# Side-chain edits in a helical minibinder against RNA 2',3'-cyclic phosphodiesterase

The target, an RNA 2',3'-cyclic phosphodiesterase from Alphaproteobacteria: MIRLFTALEIPDEAAEKLARLQQGLEGARWIERGDLHITLRFIGDVAENIASDIDAALAEIPVAPFEVELEGVGEFGGARPNALWAGVRMSEPLRVLQGRHESAMRRVGLKPETRKFHPHVTVARLGRAAPEDVGRYIAANNLFAAPRFTVGRFTLFSARGGTGGGPYVAERRYPEDEWPENLRDGDG

The starting binder, 67 residues long: NELEALKEMLRAAKARNSALVDRYYEAEDSGSGNPEEKERIWEALEQVGEIIIDLEYLIKMAEEEEQ

A model of the two together, with the target as the first chain:
């Protein structure tokens, strides 16, 4: 079994702006810079043969460059906050790309996602931060913005603990011309 | 009705969020939780957080349509 999701990677300039946001909240567990991302489709645990089918389906998704804009901050969890995030402005190209990911996963036979797509970058895990402090933090930082950046690829990540220096491993980028050997569709 | 069903789903999602937070910190405080289990709990927390936002929006829209 391999635990998968697809995402957009955060380029260095935007990651620098996000790093400035990662302060000033007691009890926050700030996400490591290398783990910052914009999730397109959570996949979860799959068998390796299903992972090969997923790779093939993702490779068929057309990718044209588009701009991404980070704006604002928010939280998940409400009265028990669990995460702090930077917002991602919805755009037609982003909506279409995420929809193509959803369609591709359905064609592979994965359970349909029924949640509305809410693009964001998680910047902290919470749980010990007081809800009042989280509320004040958000009010103080709600005008957060970073320069727009162009994306021209998306990435298939795995949650392989202790592998490659982090909890998330970039298994393949699309477009890209090579699949990692441990996820290759086999020699047949 | 639809609005009441959405409100019940929201209450359930908030309860699940609290239960997951409790479960995470019980494992962390005991020192016995493994990193993979903790990571799965955080993945579930993020998903339930998105569900809460979606339900709050749908409830807002449904209340406006009933006016």
């Amino acid at each position: 079994m391999i635990r998968l999701f697809t995402a957009l990677e955060i380029p260095d300039e935007a990651a620098e702006k996000l790093a400035r946001l990662q302060q000033g909240l007691e009890g926050a567990r700030w996400i490591e810079r290398g783990d910052l991302h914009i999730t397109l489709r959570f996949i979860g645990d799959v068998a390796e043969n299903i992972a090969s089918d997923i790779d093939a389906a993702l490779a068929e998704i057309p990718v044209a460059p588009f701009e991404v804009e980070l704006e604002g901050v928010g939280e998940f969890g409400g009265a028990r906050p669990n995460a702090l995030w930077a917002g991602v402005r919805m755009s037609e190209p982003l909506r279409v790309l995420q929809g193509r990911h959803e369609s591709a996963m359905r064609r592979v036979g994965l359970k349909p996602e029924t949640r509305k797509f809410h693009p964001h970058v998680t910047v902290a895990r919470l749980g010990r931060a007081a809800p009042e402090d989280v509320g004040r933090y958000i009010a103080a930082n709600n005008l957060f913005a970073a320069p727009r950046f162009t994306v021209g690829r998306f990435t298939l990540f795995s949650a392989r603990g202790g592998t490659g220096g982090g909890p998330y491993v970039a298994e393949r980028r699309y477009p890209e011309d090579e699949w990692p050997e441990n996820l290759r569709d086999g020699d047949g | 009705n639809e609005l009441e069903a959405l409100k019940e789903m929201l209450r359930a999602a908030k309860a699940r969020n609290s239960a997951l937070v409790d479960r995470y910190y019980e494992a962390e405080d005991s020192g016995s939780g493994n990193p993979e289990e903790k990571e799965r709990i955080w993945e579930a927390l993020e998903q339930v957080g998105e569900i809460i936002i979606d339900l709050e929006y749908l409830i807002k829209m449904a209340e406006e349509e009933e006016q």

The site combined strands and loops rich in arginine. The binder's first helix lay along target R29, R80, N82, G127 and R128, while its second faced R3, F42, F76, R115, H118, T122 and R125. All structures and binding effects described here were computed, not measured. Each round edited the working design, the best so far, and was compared with it.

## Round 1: R40Q and E46F

Together, R40Q and E46F were predicted to impair binding severely. In the second helix, binder R40 had formed a salt bridge with target D45 while lying near the like charge of R3, and binder E46 had hydrogen-bonded to target T122. Phenylalanine cannot replace that bond, but the variant could not be placed reliably on the target, so the cause remained uncertain.

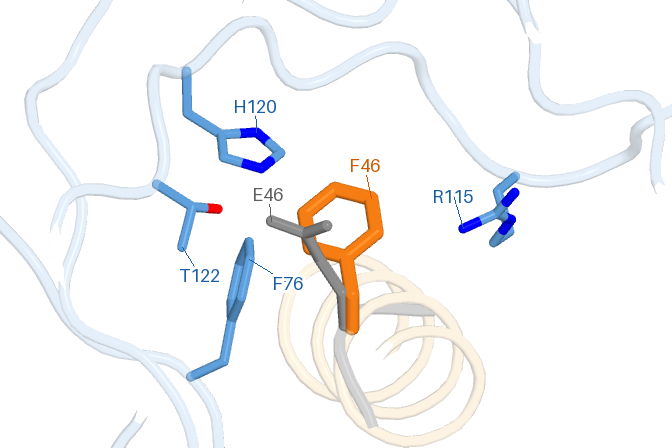
E46F laid onto the earlier pose near target F76, H120 and T122, with the old side chain gray, the new one orange and target residues blue. Throughout, dashed lines are the polar contacts of just the one model drawn; the description keeps to bonds found in a majority of the models.

## Round 2: E43N and E46F

With E43N and E46F, the binder was far less likely to bind, by the model. Binder E43 had paired with target R3 and rested against target F42, and asparagine removed its charge. Again no dependable pose emerged. E46F, common to both rounds, was the natural suspect, although it was never tested alone.

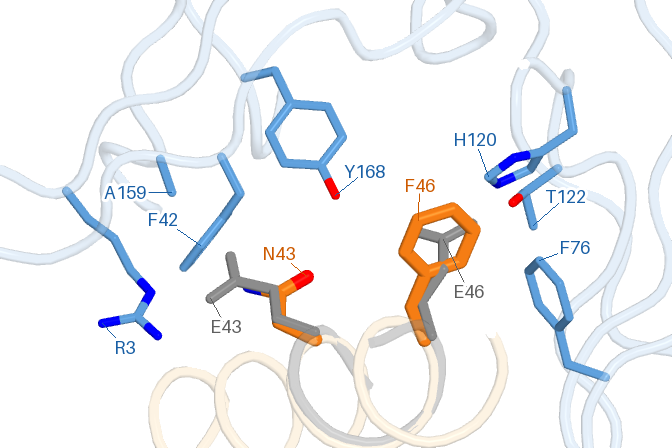
E46F and E43N laid onto the earlier pose near target R3, F42, F76 and T122.

## Round 3: Y25N and E65A

The combination of Y25N and E65A was computed to be strongly favorable and became the working design. Binder Y25, in the first helix, had leaned on target G127 and R128. Asparagine kept those contacts and added a hydrogen bond to the G127 backbone, which a short amide is well suited to reach. Binder S18 also gained a hydrogen bond to target R80. Position 65 had no lasting target contact before or after, making Y25N the likelier, though unproven, contributor.

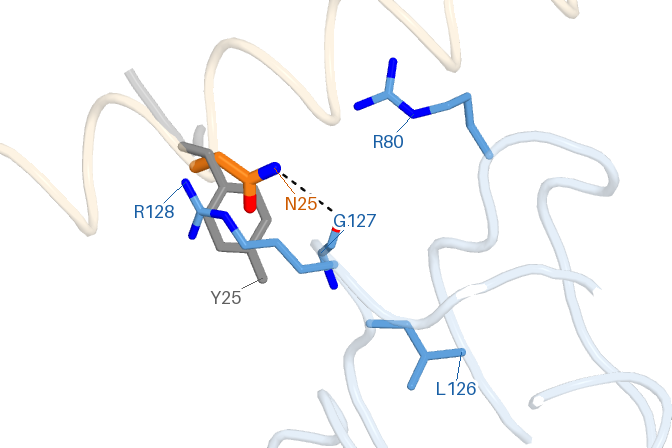
Y25N beside target L126, G127 and R128.

## Round 4: E8R and N25D

E8R with N25D was predicted to impair binding. Binder position 8 stayed clear of the target. Aspartate at 25 still touched target R128 but lost its hold on G127 and formed no salt bridge, which may have explained the decline. E8R could also have mattered by adding positive charge against a basic site.

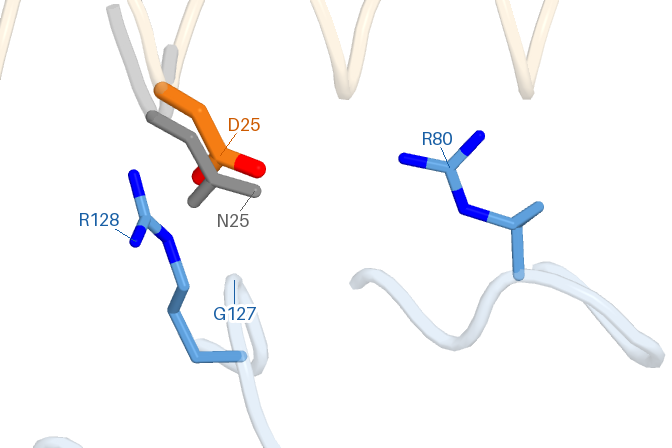
N25D near target R80, G127 and R128.

## Round 5: N17H and I53K

N17H and I53K made the design much less likely to bind, by the model. In the first helix, binder N17 had hydrogen-bonded to target N82 and the backbone of G77 and R80; in the second, I53 had rested on target F76. The binder shifted, and neither new residue held a contact. Either the bulkier ring at 17 or the charge at a hydrophobic contact could have been responsible.

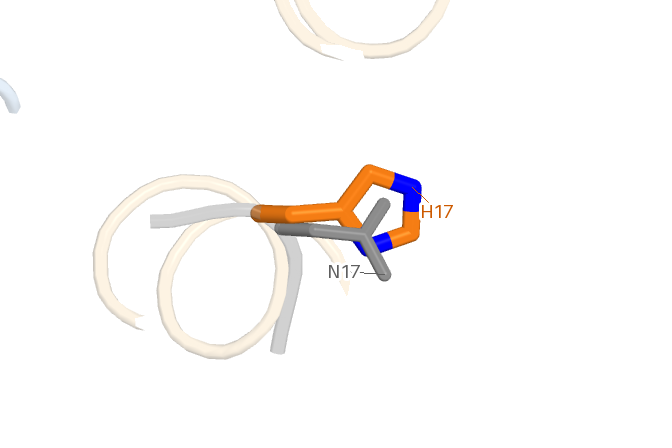
N17H, with the old binder laid onto the new pose.

## Round 6: N25E

N25E alone was predicted to leave binding about the same, and asparagine stayed. Glutamate gave up the backbone hydrogen bond but still lay against target G127 and R128, and it formed salt bridges with R29 and R128. Its extra reach over aspartate apparently allowed charge pairing to compensate.

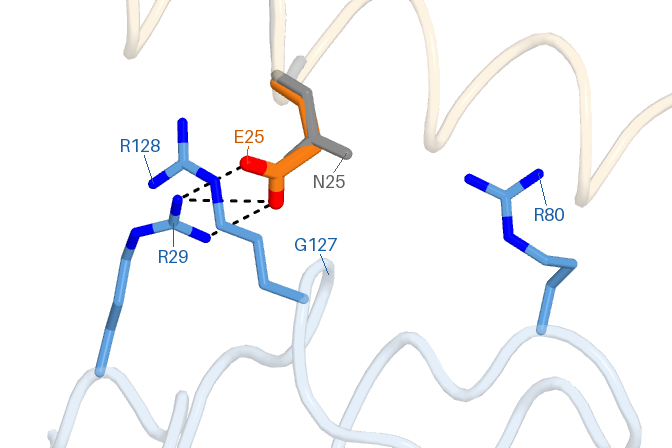
N25E among target R29, G127 and R128.

## Round 7: N17H and L45I

Pairing N17H with L45I was computed to be highly unfavorable. Histidine kept the hydrogen bond to target N82 but merely touched G77 and R80, without bonding to their backbone. In the second helix, isoleucine still contacted target N82 but lost the bond that binder L45 had made through its main chain. Both edits thus thinned the hydrogen bonding in one region, a plausible cause.

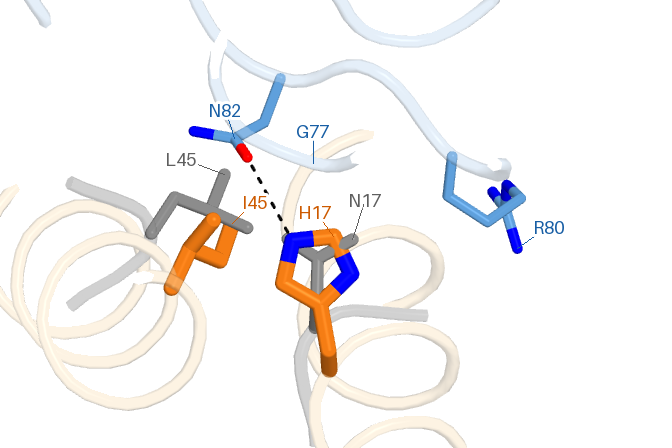
N17H and L45I around target G77, R80 and N82.

## Round 8: E43D and I51D

E43D and I51D were predicted to improve binding, and both were carried forward. The shorter acid at binder position 43 preserved the salt bridge to target R3 and the contact with F42. At 51, aspartate turned a nonpolar contact with target R115 into a salt bridge, while binder E50 gave up its own bridge to that arginine. Binder Q47 also gained a backbone hydrogen bond with R115. Better placement of charge may have helped, but neither edit was isolated.

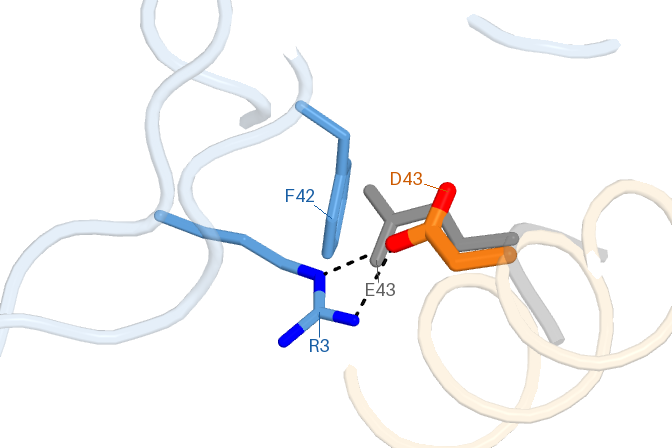
E43D beside target R3 and F42.

## Round 9: W42Y

With W42Y alone, the binder was more likely to bind, by the model, and this became the working design. Binder W42 had lain against target N82, A83, T122 and R125. Tyrosine kept R125 and otherwise met G164 and G165 in a glycine-rich loop. Binder Y24 gained contacts with target L126 and G127, and binder P35 with T163, although binder E39 lost its salt bridge to R125. The smaller ring probably let both helices settle more comfortably.

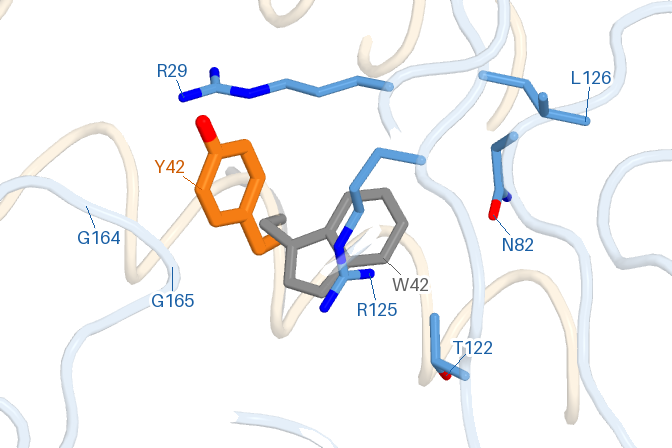
W42Y with target N82, T122, R125, G164 and G165.

## Round 10: D43Q and Q47D

D43Q with Q47D was computed to be roughly neutral and was not kept. Glutamine at binder position 43 still touched target F42 but lost the salt bridge to R3. Aspartate at 47 retained the earlier contacts with target R115 and added a salt bridge. The loss and gain may have cancelled.

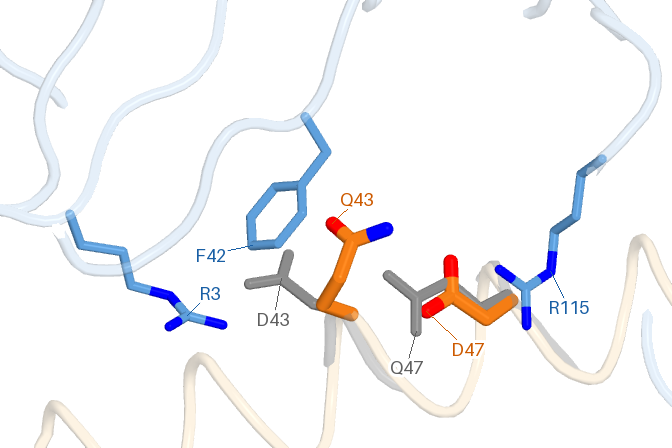
Q47D and D43Q with target R3, F42 and R115.

## Round 11: V21D and Q47Y

A large drop in predicted binding followed V21D and Q47Y. Binder V21 had nestled among target R80, N82 and G127, and binder Q47 had lain against R115. Enclosing a charge in valine's place could be costly, as could a large ring at 47, but the pose was too uncertain to tell.

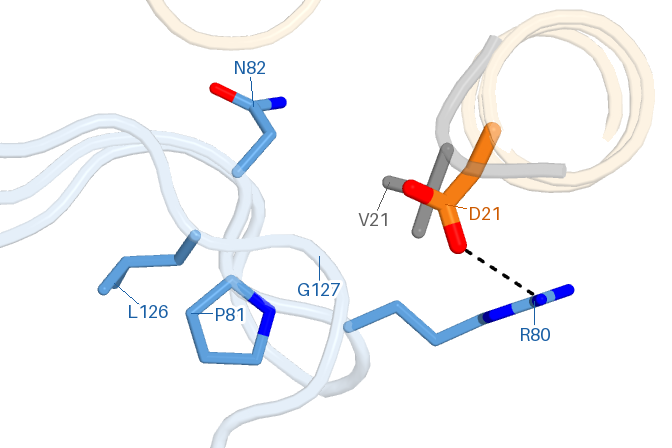
V21D near target R80, N82 and G127.

## Round 12: N17Y and V21Q

N17Y and V21Q were predicted to impair binding sharply. Tyrosine at 17 still hydrogen-bonded to target R80 and N82 but no longer to G77, and glutamine at 21 retained only R80 from valine's neighbors. Binder Y24 also came away from target R125, L126 and G127. The larger side chains may have pried the first helix from its seat.

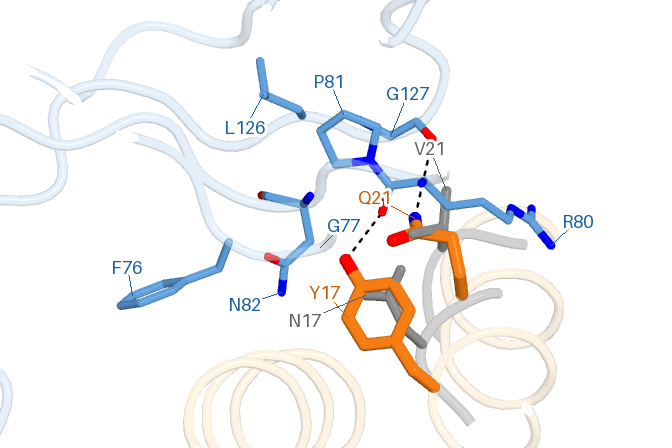
N17Y and V21Q among target G77, R80, N82 and G127.

## Round 13: L45Y

By the model, L45Y alone left the binder far less likely to bind. Tyrosine preserved leucine's interactions with target N82 and also reached R125, so the contacts did not account for the loss. One possibility was that the position suited leucine's shape better than a rigid ring.

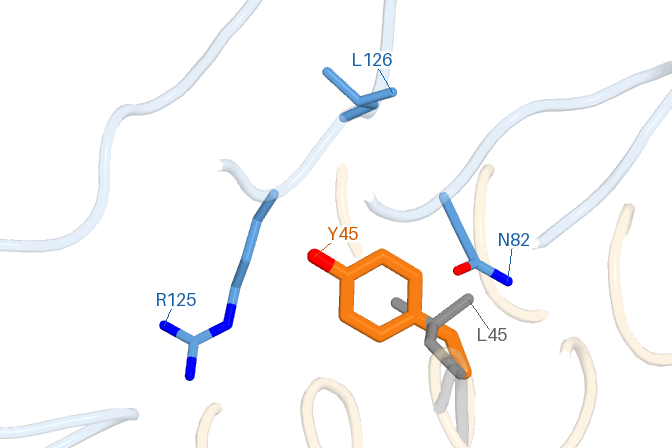
L45Y near target N82, R125 and L126.

## Round 14: E39Q and E50I

E39Q and E50I made little difference to predicted binding and were set aside. Glutamine at binder position 39 lost contact with target R3 but kept the hydrogen bonds to Y168 and the G165 backbone. Isoleucine at 50 lay on target F76 and H118, as glutamate had, and also touched R115. Neither charge seemed essential. Binder E46 lost its bond to target T122 here, suggesting that this bond alone did not explain the E46F results.

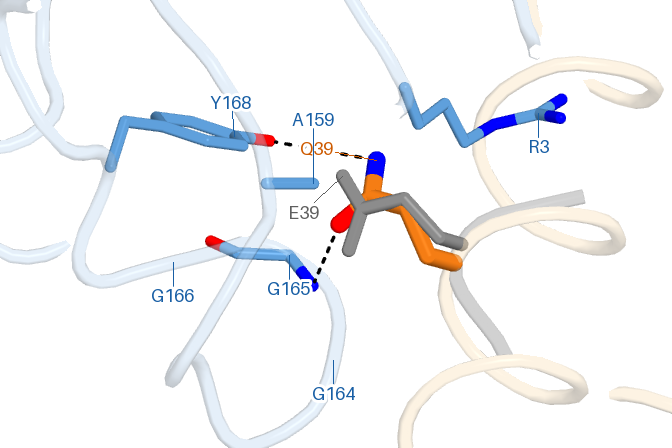
E39Q beside target A159, G165 and Y168.

## Round 15: R40Y and I53M

The model rated R40Y with I53M as about equally likely to bind, so the working design stood. Binder R40 by now only grazed target R3 and D45, and tyrosine only grazed R3. Methionine at 53 preserved the contact with target F76 and extended to H118, consistent with a position that accepted different hydrophobic shapes.

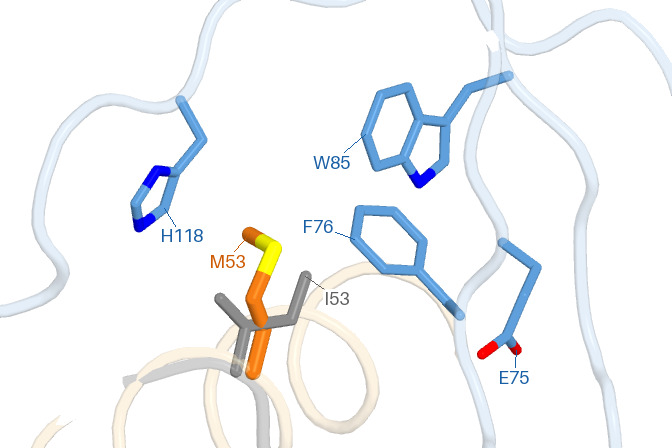
I53M near target F76, W85 and H118.

## Round 16: N17Q and E28I

N17Q together with E28I was computed to be very unfavorable. The binder moved, losing both the hydrogen bonds of N17 and the salt bridge from E28, in the first helix, to target R29. Glutamine carries the same amide as asparagine, so its extra length may have misplaced the group, though E28I could have contributed.

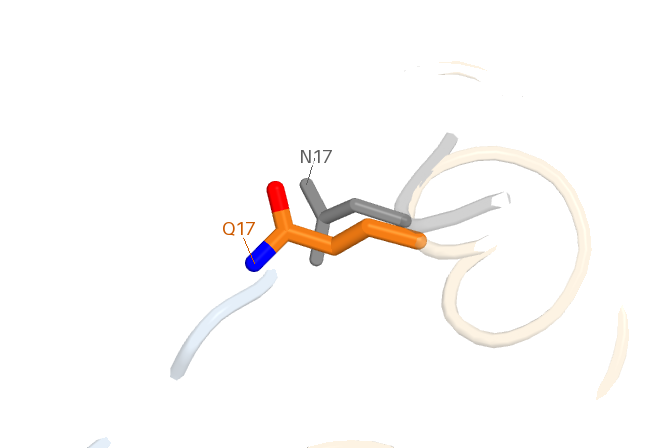
N17Q, with the old binder laid onto the new pose.

## Round 17: E28S and E50Q

Predicted binding was essentially unchanged by E28S and E50Q, which were not adopted. Serine abandoned the salt bridge to target R29, while glutamine kept the contacts with F76 and H118. That bridge therefore looked dispensable, pointing to N17Q as the likelier problem in the previous round.

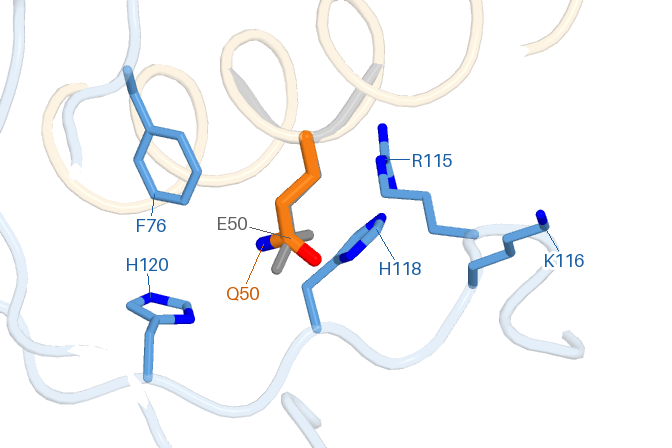
E50Q near target F76, R115 and H118.

## Round 18: E50M

E50M alone was computed to be about neutral and was not kept. Methionine lay against target F76 and H118 and added a contact with R115. With acid, amide and hydrophobic residues all accepted, binder position 50 appeared to supply surface contact more than specific chemistry.

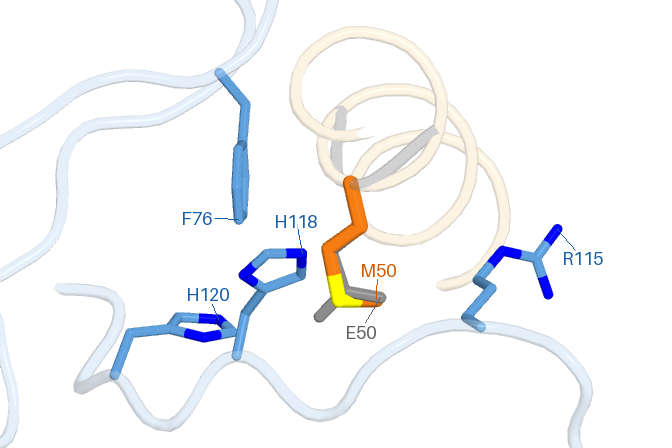
E50M among target F76, R115 and H118.

## What the target wants from a binder

The best design came from round 9 and carried Y25N, W42Y, E43D, I51D and E65A. By the model, it was far more likely to bind than the starting binder, and its interface was predicted with confidence.

Its sequence: NELEALKEMLRAAKARNSALVDRYNEAEDSGSGNPEEKERIYDALEQVGEDIIDLEYLIKMAEEAEQ

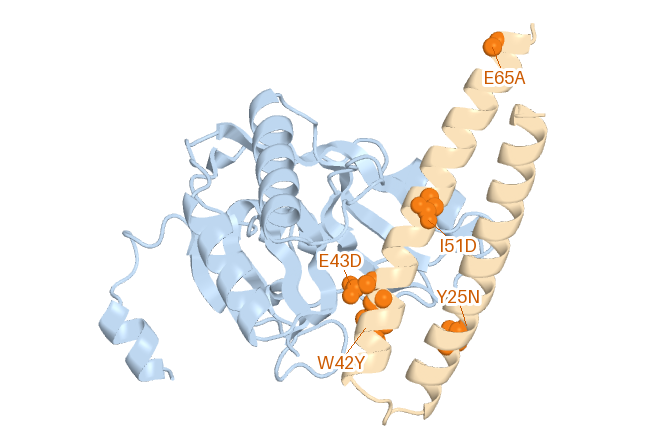
The final complex, with the target pale blue, the binder pale orange and side chains that differ from the start as orange spheres.

On the first helix, the predictions favored compact residues close to the target's backbone: N17 bonding to target G77, R80 and N82, V21 tucked alongside, and N25 at target G127, where glutamate served about as well. Binder Y24 covered target R125 to G127, while D22 and D29 paired with target R80 and R128.

On the second helix, they favored tyrosine over tryptophan at 42, leucine against target N82 at 45, and acids facing arginines: D43 at target R3, D51 at R115, and E46 at R125, with hydrogen bonds to H120 and T122. Position 39 accepted an acid or an amide near target Y168, and 53 accepted isoleucine or methionine on F76. Positions 28, 40 and 50 appeared permissive.

The clearest edit to avoid was L45Y, which was strongly unfavorable on its own in the model. The predictions also argued against larger residues at 17, polar replacements for V21, phenylalanine at 46, aspartate at 25, isoleucine at 45 and lysine at 53, although each of these was tested only alongside another edit.